The target was the KHA domain of the rice potassium channel AKT2 (Oryza sativa subsp. japonica). Its binding site combined a short helix, strand residues and several loops, forming a largely hydrophobic surface with acidic side chains alongside.

Target sequence: RVSIYRGHPFVRNRSSEAGKLINLPGTMEEFRIIIEEKLKVDARKTLIMNDEGAEIDSIDVIRDNDKLFIVTEEHMTAVASMDSVSGS

Starting minibinder, 85 residues: SEAERRAAAEREFKAIAEVLRRLVRRVPDARRARRLLRRAERSRGRLSRLEVLRIKAAFMGIYAKLPRRERERAKREFREALAAQ

In silico complex, binder last:
């Protein structure tokens, strides 16, 4: 099982939305479908990052209890993001 | 419009590249920043929207891990680079 969150791992959102707990599927294709369903985003236009800030592009490197961050264009205006970094 | 969005993204991208150029000269462990800078410079004007997002997200990862003093400097430099366009 893993938790998925909307946003960049190091950019604080205004809302501290709780993650969504999901069963990890066997393929990235299936994972993108779940992402679209749970987060209401176009998964083809997102990045998947872990809580260390590394991009995840293979299902095989995801471990149980991982926190995964689904980054979209709407979260990534650089000026606003730089002001919202934790500890700024 | 799409043309306006693309132009804004290019300005932001160019400002990121400038901040990275200055950062690699100052910080002792600059491997991620140097790699990202090379990627940004190689791709001048030809990046997909997803690749732009990828570079911005990677930049935020580097920025967020900087000491507070370096973050404030990088933020100032970004704003200056953006305004110069």
């Amino acid at each position: 099982r893993v938790s998925i969150y909307r946003g960049h791992p190091f950019v604080r959102n205004r809302s501290s939305e709780a993650g969504k707990l999901i069963n990890l599927p066997g393929t990235m294709e299936e994972f993108r479908i779940i992402i679209e369903e749970k987060l209401k985003v176009d998964a083809r236009k997102t990045l998947i990052m872990n809580d260390e800030g590394a991009e995840i592009d293979s299902i095989d490197v995801i471990r149980d209890n991982d926190k995964l961050f689904i980054v979209t264009e709407e979260h990534m205006t650089a000026v606003a993001s730089m002001d919202s970094v934790s500890g700024s | 419009s799409e043309a306006e969005r693309r132009a804004a993204a290019e300005r932001e991208f160019k400002a990121i590249a400038e901040v990275l150029r200055r950062l690699v000269r100052r910080v002792p462990d600059a491997r991620r920043a140097r790699r990202l800078l090379r990627r940004a410079e190689r791709s001048r004007g030809r990046l997909s929207r997803l690749e732009v997002l990828r570079i911005k997200a990677a930049f935020m990862g580097i920025y967020a891990k900087l000491p507070r003093r370096e973050r404030e400097r990088a933020k100032r430099e970004f704003r200056e680079a953006l305004a110069a366009q």

The binder's third helix made most of the initial contacts, including those with target Leu47, Met49, Met76 and Met82, supported by the first and fourth helices. All structures and binding outcomes here were computed rather than measured. Each variant mutated the incumbent, the best binder up to that point.

## Variant 1: position 65

Changing lysine 65 to tyrosine was predicted to diminish binding greatly. Lys65, on the third helix, had rested against target Phe10. Tyrosine might have seemed a natural partner for that ring, but the complex could not be modelled reliably, leaving the cause unclear.

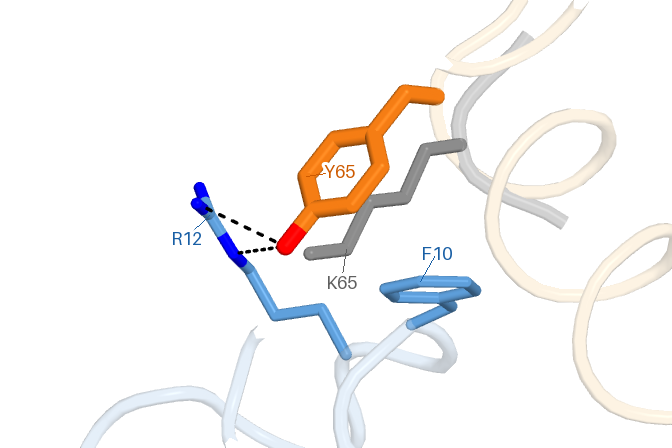
Lysine 65 (gray, old binder overlaid on the new pose) to tyrosine (orange), with target Phe10 and Arg12 (blue). Throughout, dashed lines are the polar contacts of just the one model drawn; the discussion ignores those that don't recur across predictions.

## Variant 2: positions 61 and 80

Glycine 61 to valine, with glutamate 80 to arginine, came out ahead in the prediction and became the incumbent. Gly61 had only grazed target His8 and Phe10, whereas valine packed against target Phe10 and Gly53. Position 80, on the fourth helix, made no lasting contact either way. Added hydrophobic packing was a plausible cause, though neither mutation was tested alone.

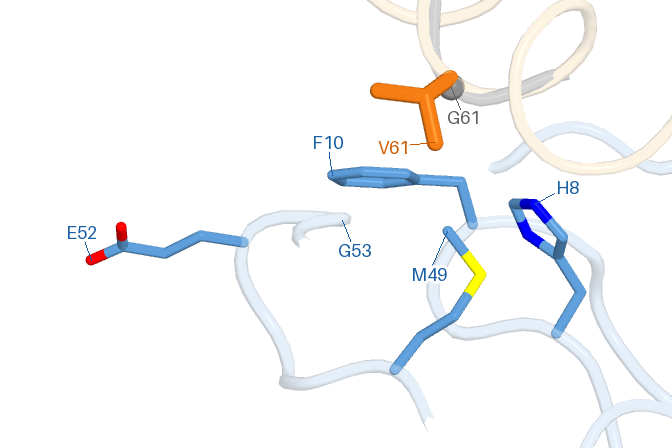
Glycine 61 to valine, with target His8, Phe10 and Gly53.

## Variant 3: positions 12 and 59

Glutamate 12 to tryptophan and phenylalanine 59 to methionine left predicted binding about level, so the incumbent stayed. On the first helix, Trp12 still touched target Ala78 but lacked glutamate's hydrogen bond to its backbone. Met59 gave up the ring's contact with target Met82. Neither lost interaction seemed essential.

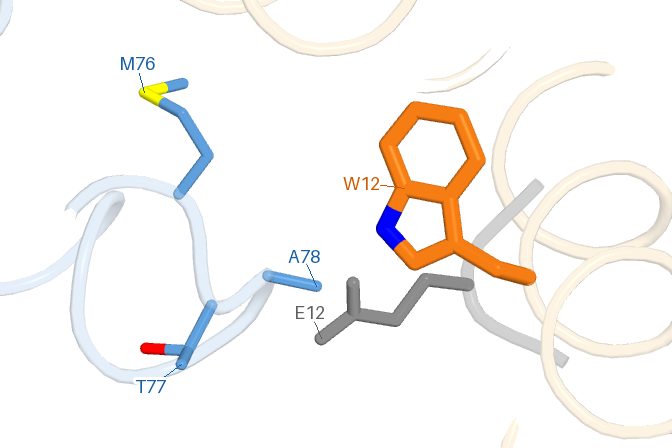
Glutamate 12 to tryptophan, with target Met76, Thr77 and Ala78.

## Variant 4: positions 49 and 53

With arginine 49 to lysine and leucine 53 to methionine, the design was predicted to bind worse. Arg49 had formed a salt bridge with target Glu73, which the shorter lysine scarcely reached. Met53 kept target Leu47, Thr72 and Glu73 but lost Val71 and Met76, perhaps because branched leucine filled that space better. Either loss could have mattered.

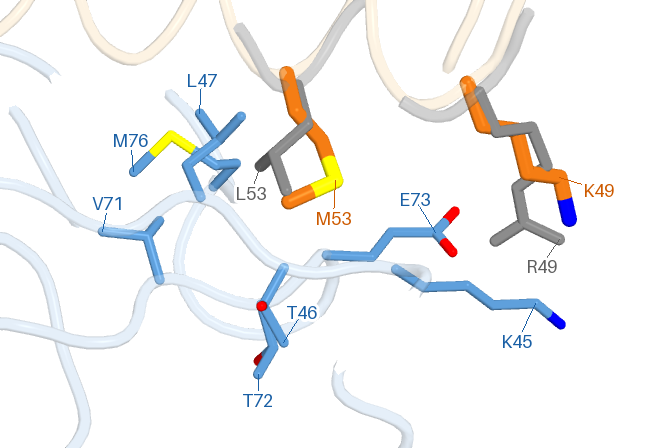
Leucine 53 to methionine and arginine 49 to lysine, with target Val71, Glu73 and Met76.

## Variant 5: positions 8 and 47

Alanine 8 to arginine, paired with leucine 47 to serine, was expected to hurt binding. Neither binder position, in the first helix and a loop respectively, held a target contact before or after. Elsewhere, binder Glu12 lost target Ala78 and binder Leu53 lost target Leu47, while new salt bridges formed, suggesting a shift in docking.

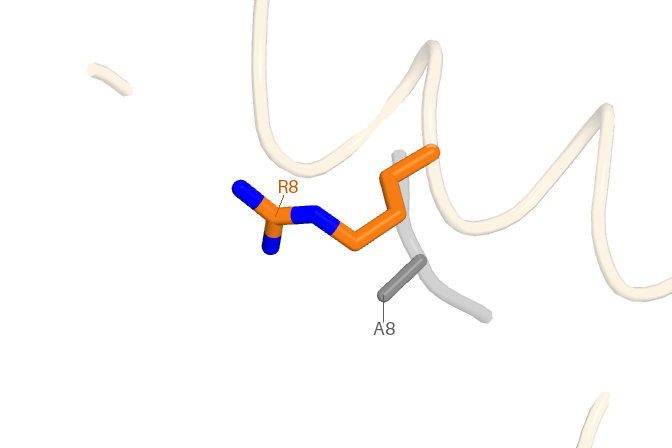
Alanine 8 to arginine, old binder overlaid on the new pose, with no target residue nearby.

## Variant 6: positions 53 and 61

Leucine 53 to phenylalanine and valine 61 to glycine came out far behind in the prediction. Phe53 kept leucine's partners and added target Thr46, but Gly61 surrendered the packing on target Phe10 and Gly53. Binder Arg54 also lost target Leu47 and its salt bridge to Glu55. The larger ring may have displaced that part of the helix.

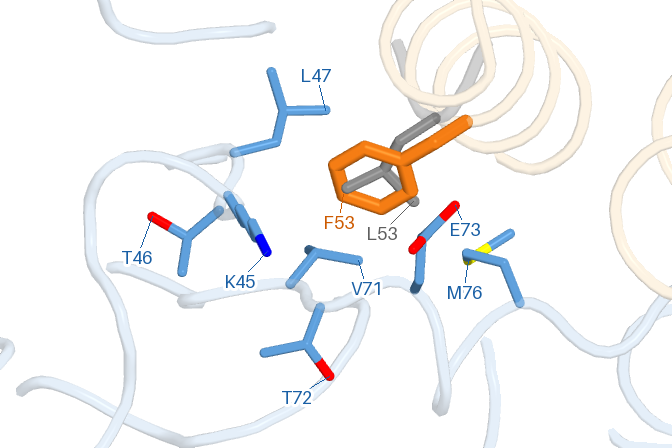
Leucine 53 to phenylalanine, with target Thr46, Leu47, Val71 and Met76.

## Variant 7: positions 54 and 60

A large drop in predicted binding followed arginine 54 to tyrosine and methionine 60 to asparagine. Arg54 had paired with target Glu55, while Met60 had lain among target His8, Met76, Ser81 and Met82. No dependable structure emerged, but removing a complementary charge and putting a polar amide among methionines were both plausible liabilities.

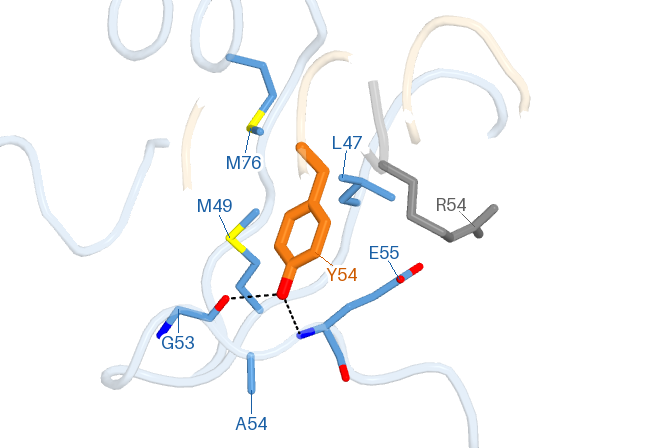
Arginine 54 to tyrosine, with target Leu47, Met49 and Glu55.

## Variant 8: position 57

Alanine 57 to leucine, alone, was expected to hurt binding severely. Ala57 had touched target Met49 while its backbone hydrogen-bonded to target His8. The variant's placement was uncertain, but such a close approach probably left little room beyond a methyl group.

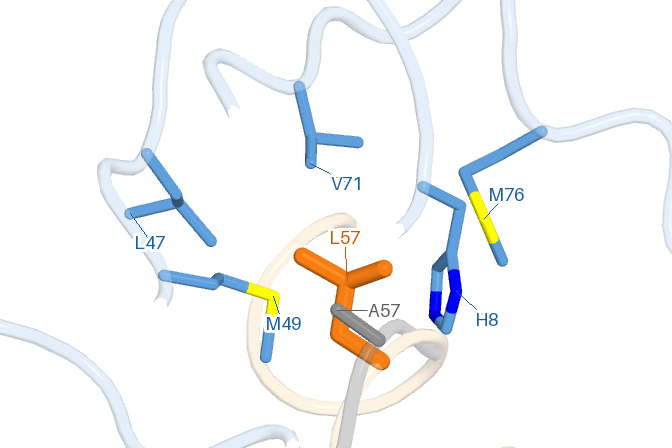
Alanine 57 to leucine, with target His8, Met49 and Met76.

## Variant 9: positions 52 and 60

Valine 52 to isoleucine and methionine 60 to isoleucine were predicted to boost binding, and both were carried forward. Position 52 had no persistent target contact in either form. Ile60 retained target His8, Met76 and Ser81 but no longer reached Met82. A less flexible hydrophobic side chain may have cost less to immobilize, or Ile52 may have steadied the helix; the contacts did not settle it.

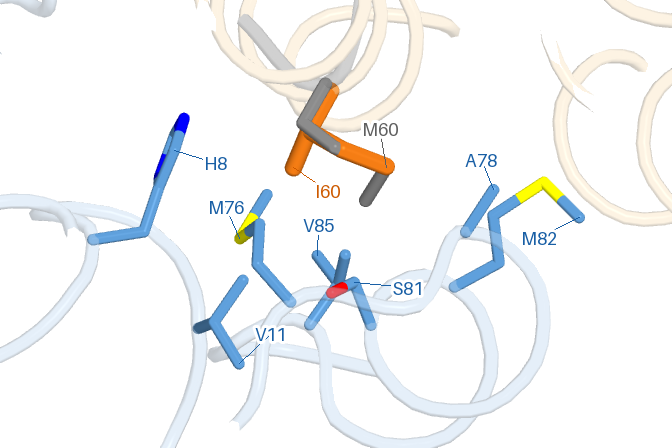
Methionine 60 to isoleucine, with target His8, Met76, Ser81 and Met82.

## Variant 10: positions 30 and 47

The variant carrying alanine 30 to proline and leucine 47 to serine was predicted to bind far worse. Both positions lay in binder loops and stayed off the interface. Nevertheless, binder Glu12 and Lys56 lost their hydrogen bonds to the backbone of target Ala78 and Met76, respectively, pointing to an indirect effect through the binder's shape.

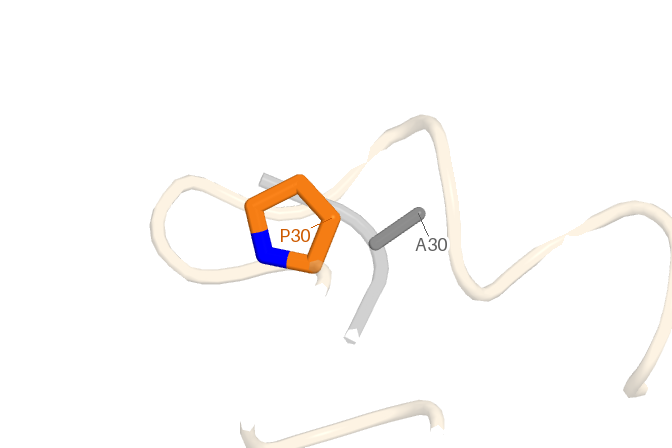
Alanine 30 to proline, with no target residue close enough to show.

## Variant 11: positions 13 and 47

Phenylalanine 13 to tyrosine, with leucine 47 to serine, fell far behind in the prediction. Neither position engaged the target, yet the same two hydrogen bonds disappeared. Binder Arg39 gained a salt bridge to target Asp57, as in both earlier Ser47 variants, hinting at a shared rearrangement.

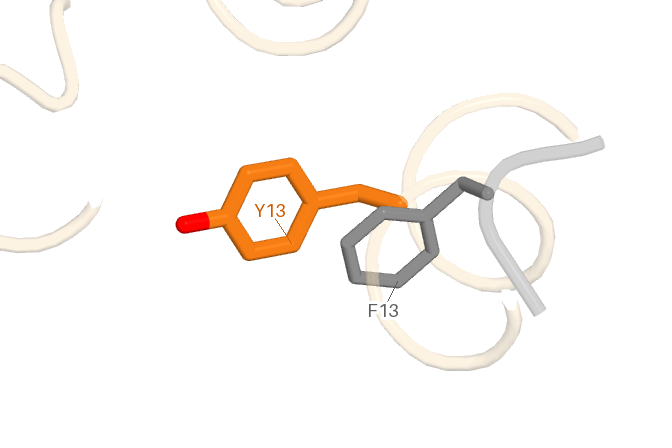
Phenylalanine 13 to tyrosine, with no target residue in range.

## Variant 12: positions 54 and 61

Together, arginine 54 to tyrosine and valine 61 to isoleucine were predicted to diminish binding sharply. The binder found no convincing position on the target. Tyrosine could not replace the salt bridge to target Glu55, and isoleucine might have crowded target Phe10 and Gly53, where valine had fitted.

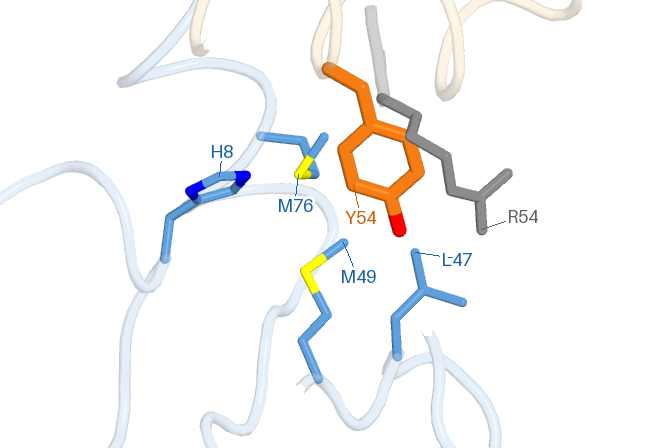
Arginine 54 to tyrosine, old binder overlaid on the new pose, with target His8, Leu47, Met49 and Met76.

## Variant 13: position 30

Alanine 30 to proline by itself made little difference to predicted binding and was not kept. The loop residue remained clear of the target, although some contacts shifted elsewhere. This made Ser47 the likelier cause of the decline in variant 10, perhaps because binder Leu47 supported the fold.

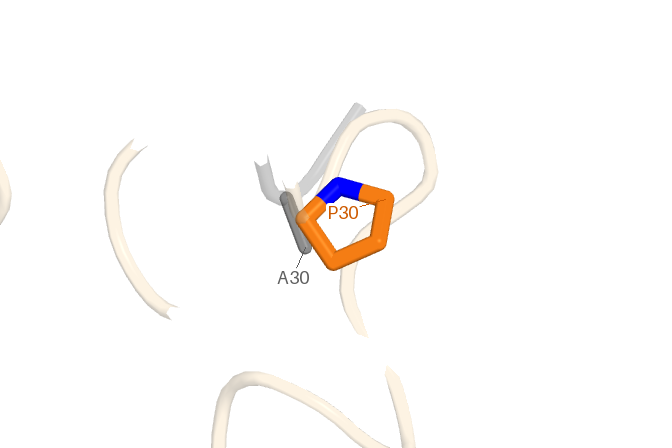
Alanine 30 to proline, with no target residue nearby.

## Variant 14: positions 56 and 68

Lysine 56 to isoleucine and arginine 68 to tyrosine roughly tied with the incumbent in the prediction and were not adopted. Ile56 preserved packing on target Met76 and Ala78 without lysine's hydrogen bond, suggesting that the packing mattered more. Tyr68, on the fourth helix, lost only a glancing contact with target Gly87.

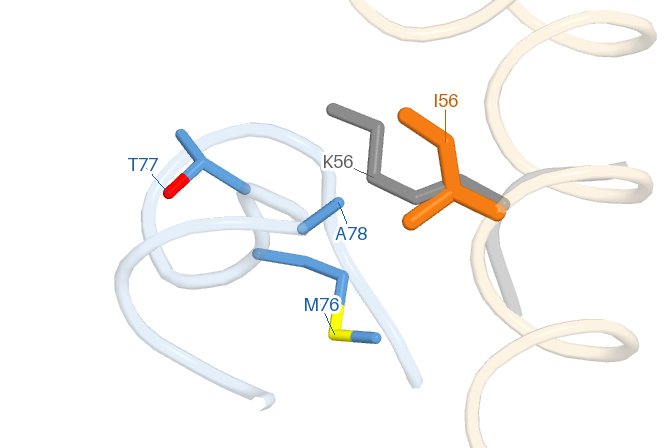
Lysine 56 to isoleucine, with target Met76, Thr77 and Ala78.

## Variant 15: positions 54 and 64

Arginine 54 to tyrosine, this time with alanine 64 to tryptophan, was predicted to bind much worse. Ala64 had nestled against target Phe10 and Val85, where tryptophan may have been too bulky, though the new structure was too uncertain to tell. All three Tyr54 variants had now fared badly, implicating the loss of arginine without isolating it.

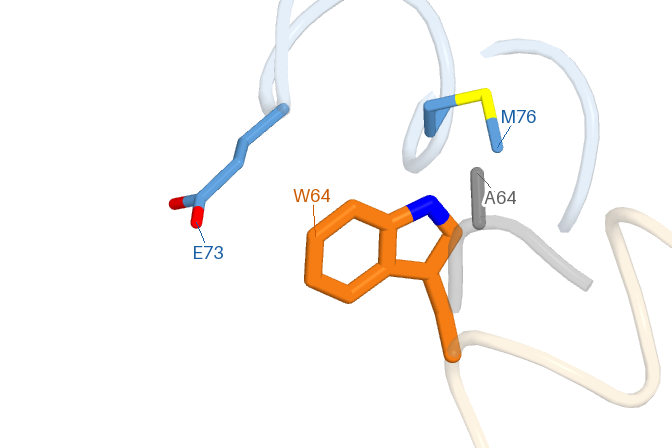
Alanine 64 to tryptophan, old binder overlaid on the new pose, with target Glu73 and Met76.

## Variant 16: position 63

Tyrosine 63 to phenylalanine was expected to help binding slightly, giving a new incumbent. Removing the hydroxyl sacrificed a hydrogen bond to the backbone of target Met82, but the ring still lay against target Met82 and Val85. That nonpolar patch may have preferred a side chain with no polar group to strip of water.

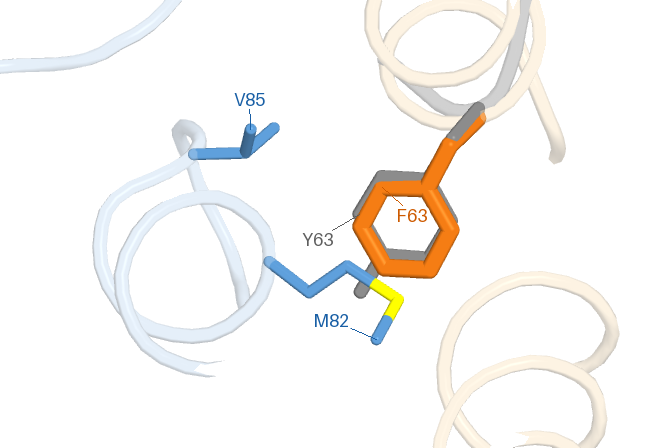
Tyrosine 63 to phenylalanine, with target Met82 and Val85.

## Variant 17: position 56

Lysine 56 to phenylalanine came out behind in the prediction. Lysine had both packed against and hydrogen-bonded to target Met76, whereas the ring merely brushed target Met76, Thr77 and Ala78. Since isoleucine had been tolerated here, poor fit seemed a better explanation than the missing charge or hydrogen bond.

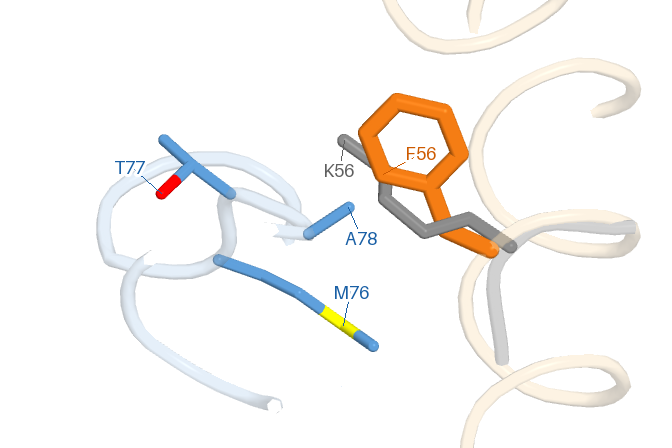
Lysine 56 to phenylalanine, with target Met76, Thr77 and Ala78.

## Variant 18: positions 28 and 63

Proline 28 to lysine, with phenylalanine 63 to tyrosine, was predicted to diminish binding. Loop position 28 stayed off the interface. Tyr63 touched target Met82 and Val85 without recovering its hydrogen bond, and binder Arg49 lost its salt bridge to target Glu73. This fitted a preference for phenylalanine, although removing proline may also have loosened the loop.

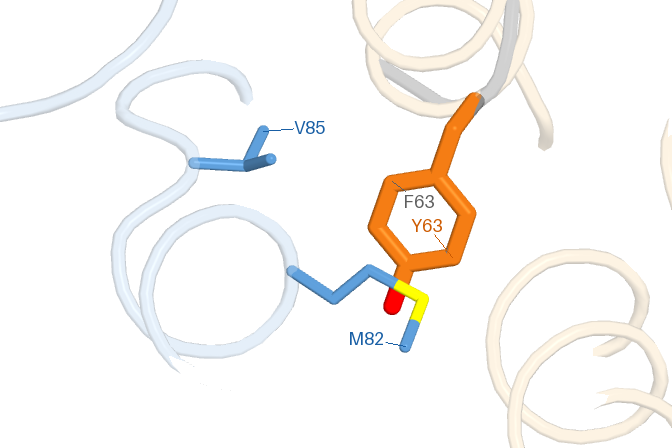
Phenylalanine 63 to tyrosine, with target Met82 and Val85.

## Variant 19: positions 61 and 78

After valine 61 to glycine and phenylalanine 78 to valine, predicted binding was essentially unchanged, and the incumbent stood. Gly61 again lost the packing on target Phe10 and Gly53. On the fourth helix, Val78 kept target Met82 but lost target Ala78 and Val79. The contacts did not explain this tolerance, which cautioned against crediting Val61 alone for variant 2.

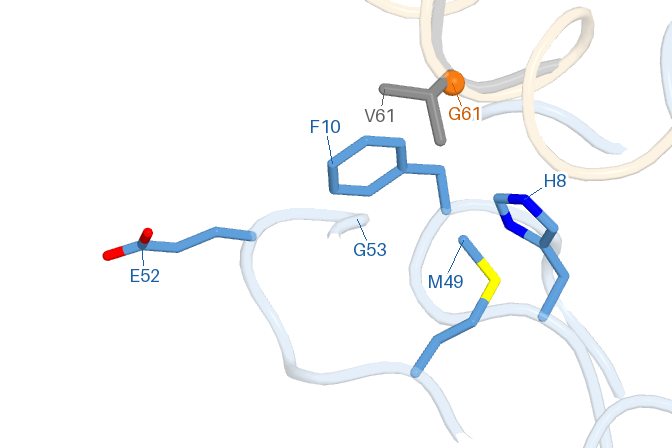
Valine 61 to glycine, with target His8, Phe10 and Gly53.

## The resulting design

Variant 16 was the best overall, with a confidently modelled interface and far better predicted binding than the start. It carried valine 52 to isoleucine, methionine 60 to isoleucine, glycine 61 to valine, tyrosine 63 to phenylalanine and glutamate 80 to arginine.

Final sequence: SEAERRAAAEREFKAIAEVLRRLVRRVPDARRARRLLRRAERSRGRLSRLEILRIKAAFIVIFAKLPRRERERAKREFRRALAAQ

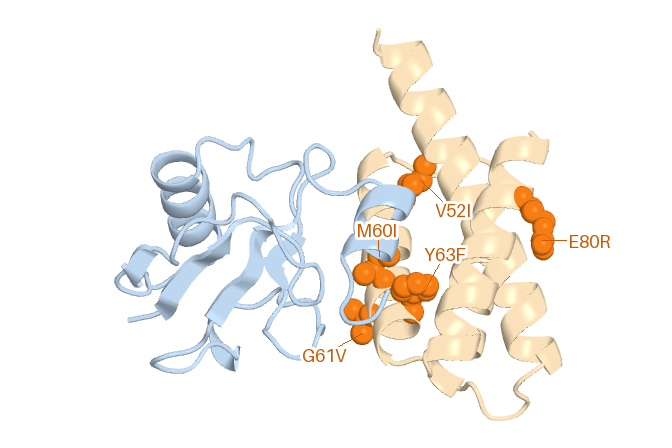
The final complex, with the target pale blue, the binder pale orange and side chains differing from the start as orange spheres.

The predictions favored a third helix with closely fitted nonpolar side chains: Leu53 against target Leu47, Val71 and Met76, a small Ala57 beside target His8 and Met49, Ile60 against target Met76, and Phe63 on target Met82 and Val85. Binder Val61, Ala64 and Lys65 met target Phe10, although the valine was not always needed. The favored designs also kept binder Arg49 and Arg54 opposite target Glu73 and Glu55. Of these preferences, only those at positions 57, 63 and 65 rested on single mutations.

The predictions argued against leucine at binder position 57 and the aromatic replacements tried at 56 and 65. With less certainty, because they came paired with other mutations, they also disfavored methionine or phenylalanine at 53, tyrosine at 54, asparagine at 60 and serine in place of the binder's Leu47, even though that loop residue made no steady contact with the target.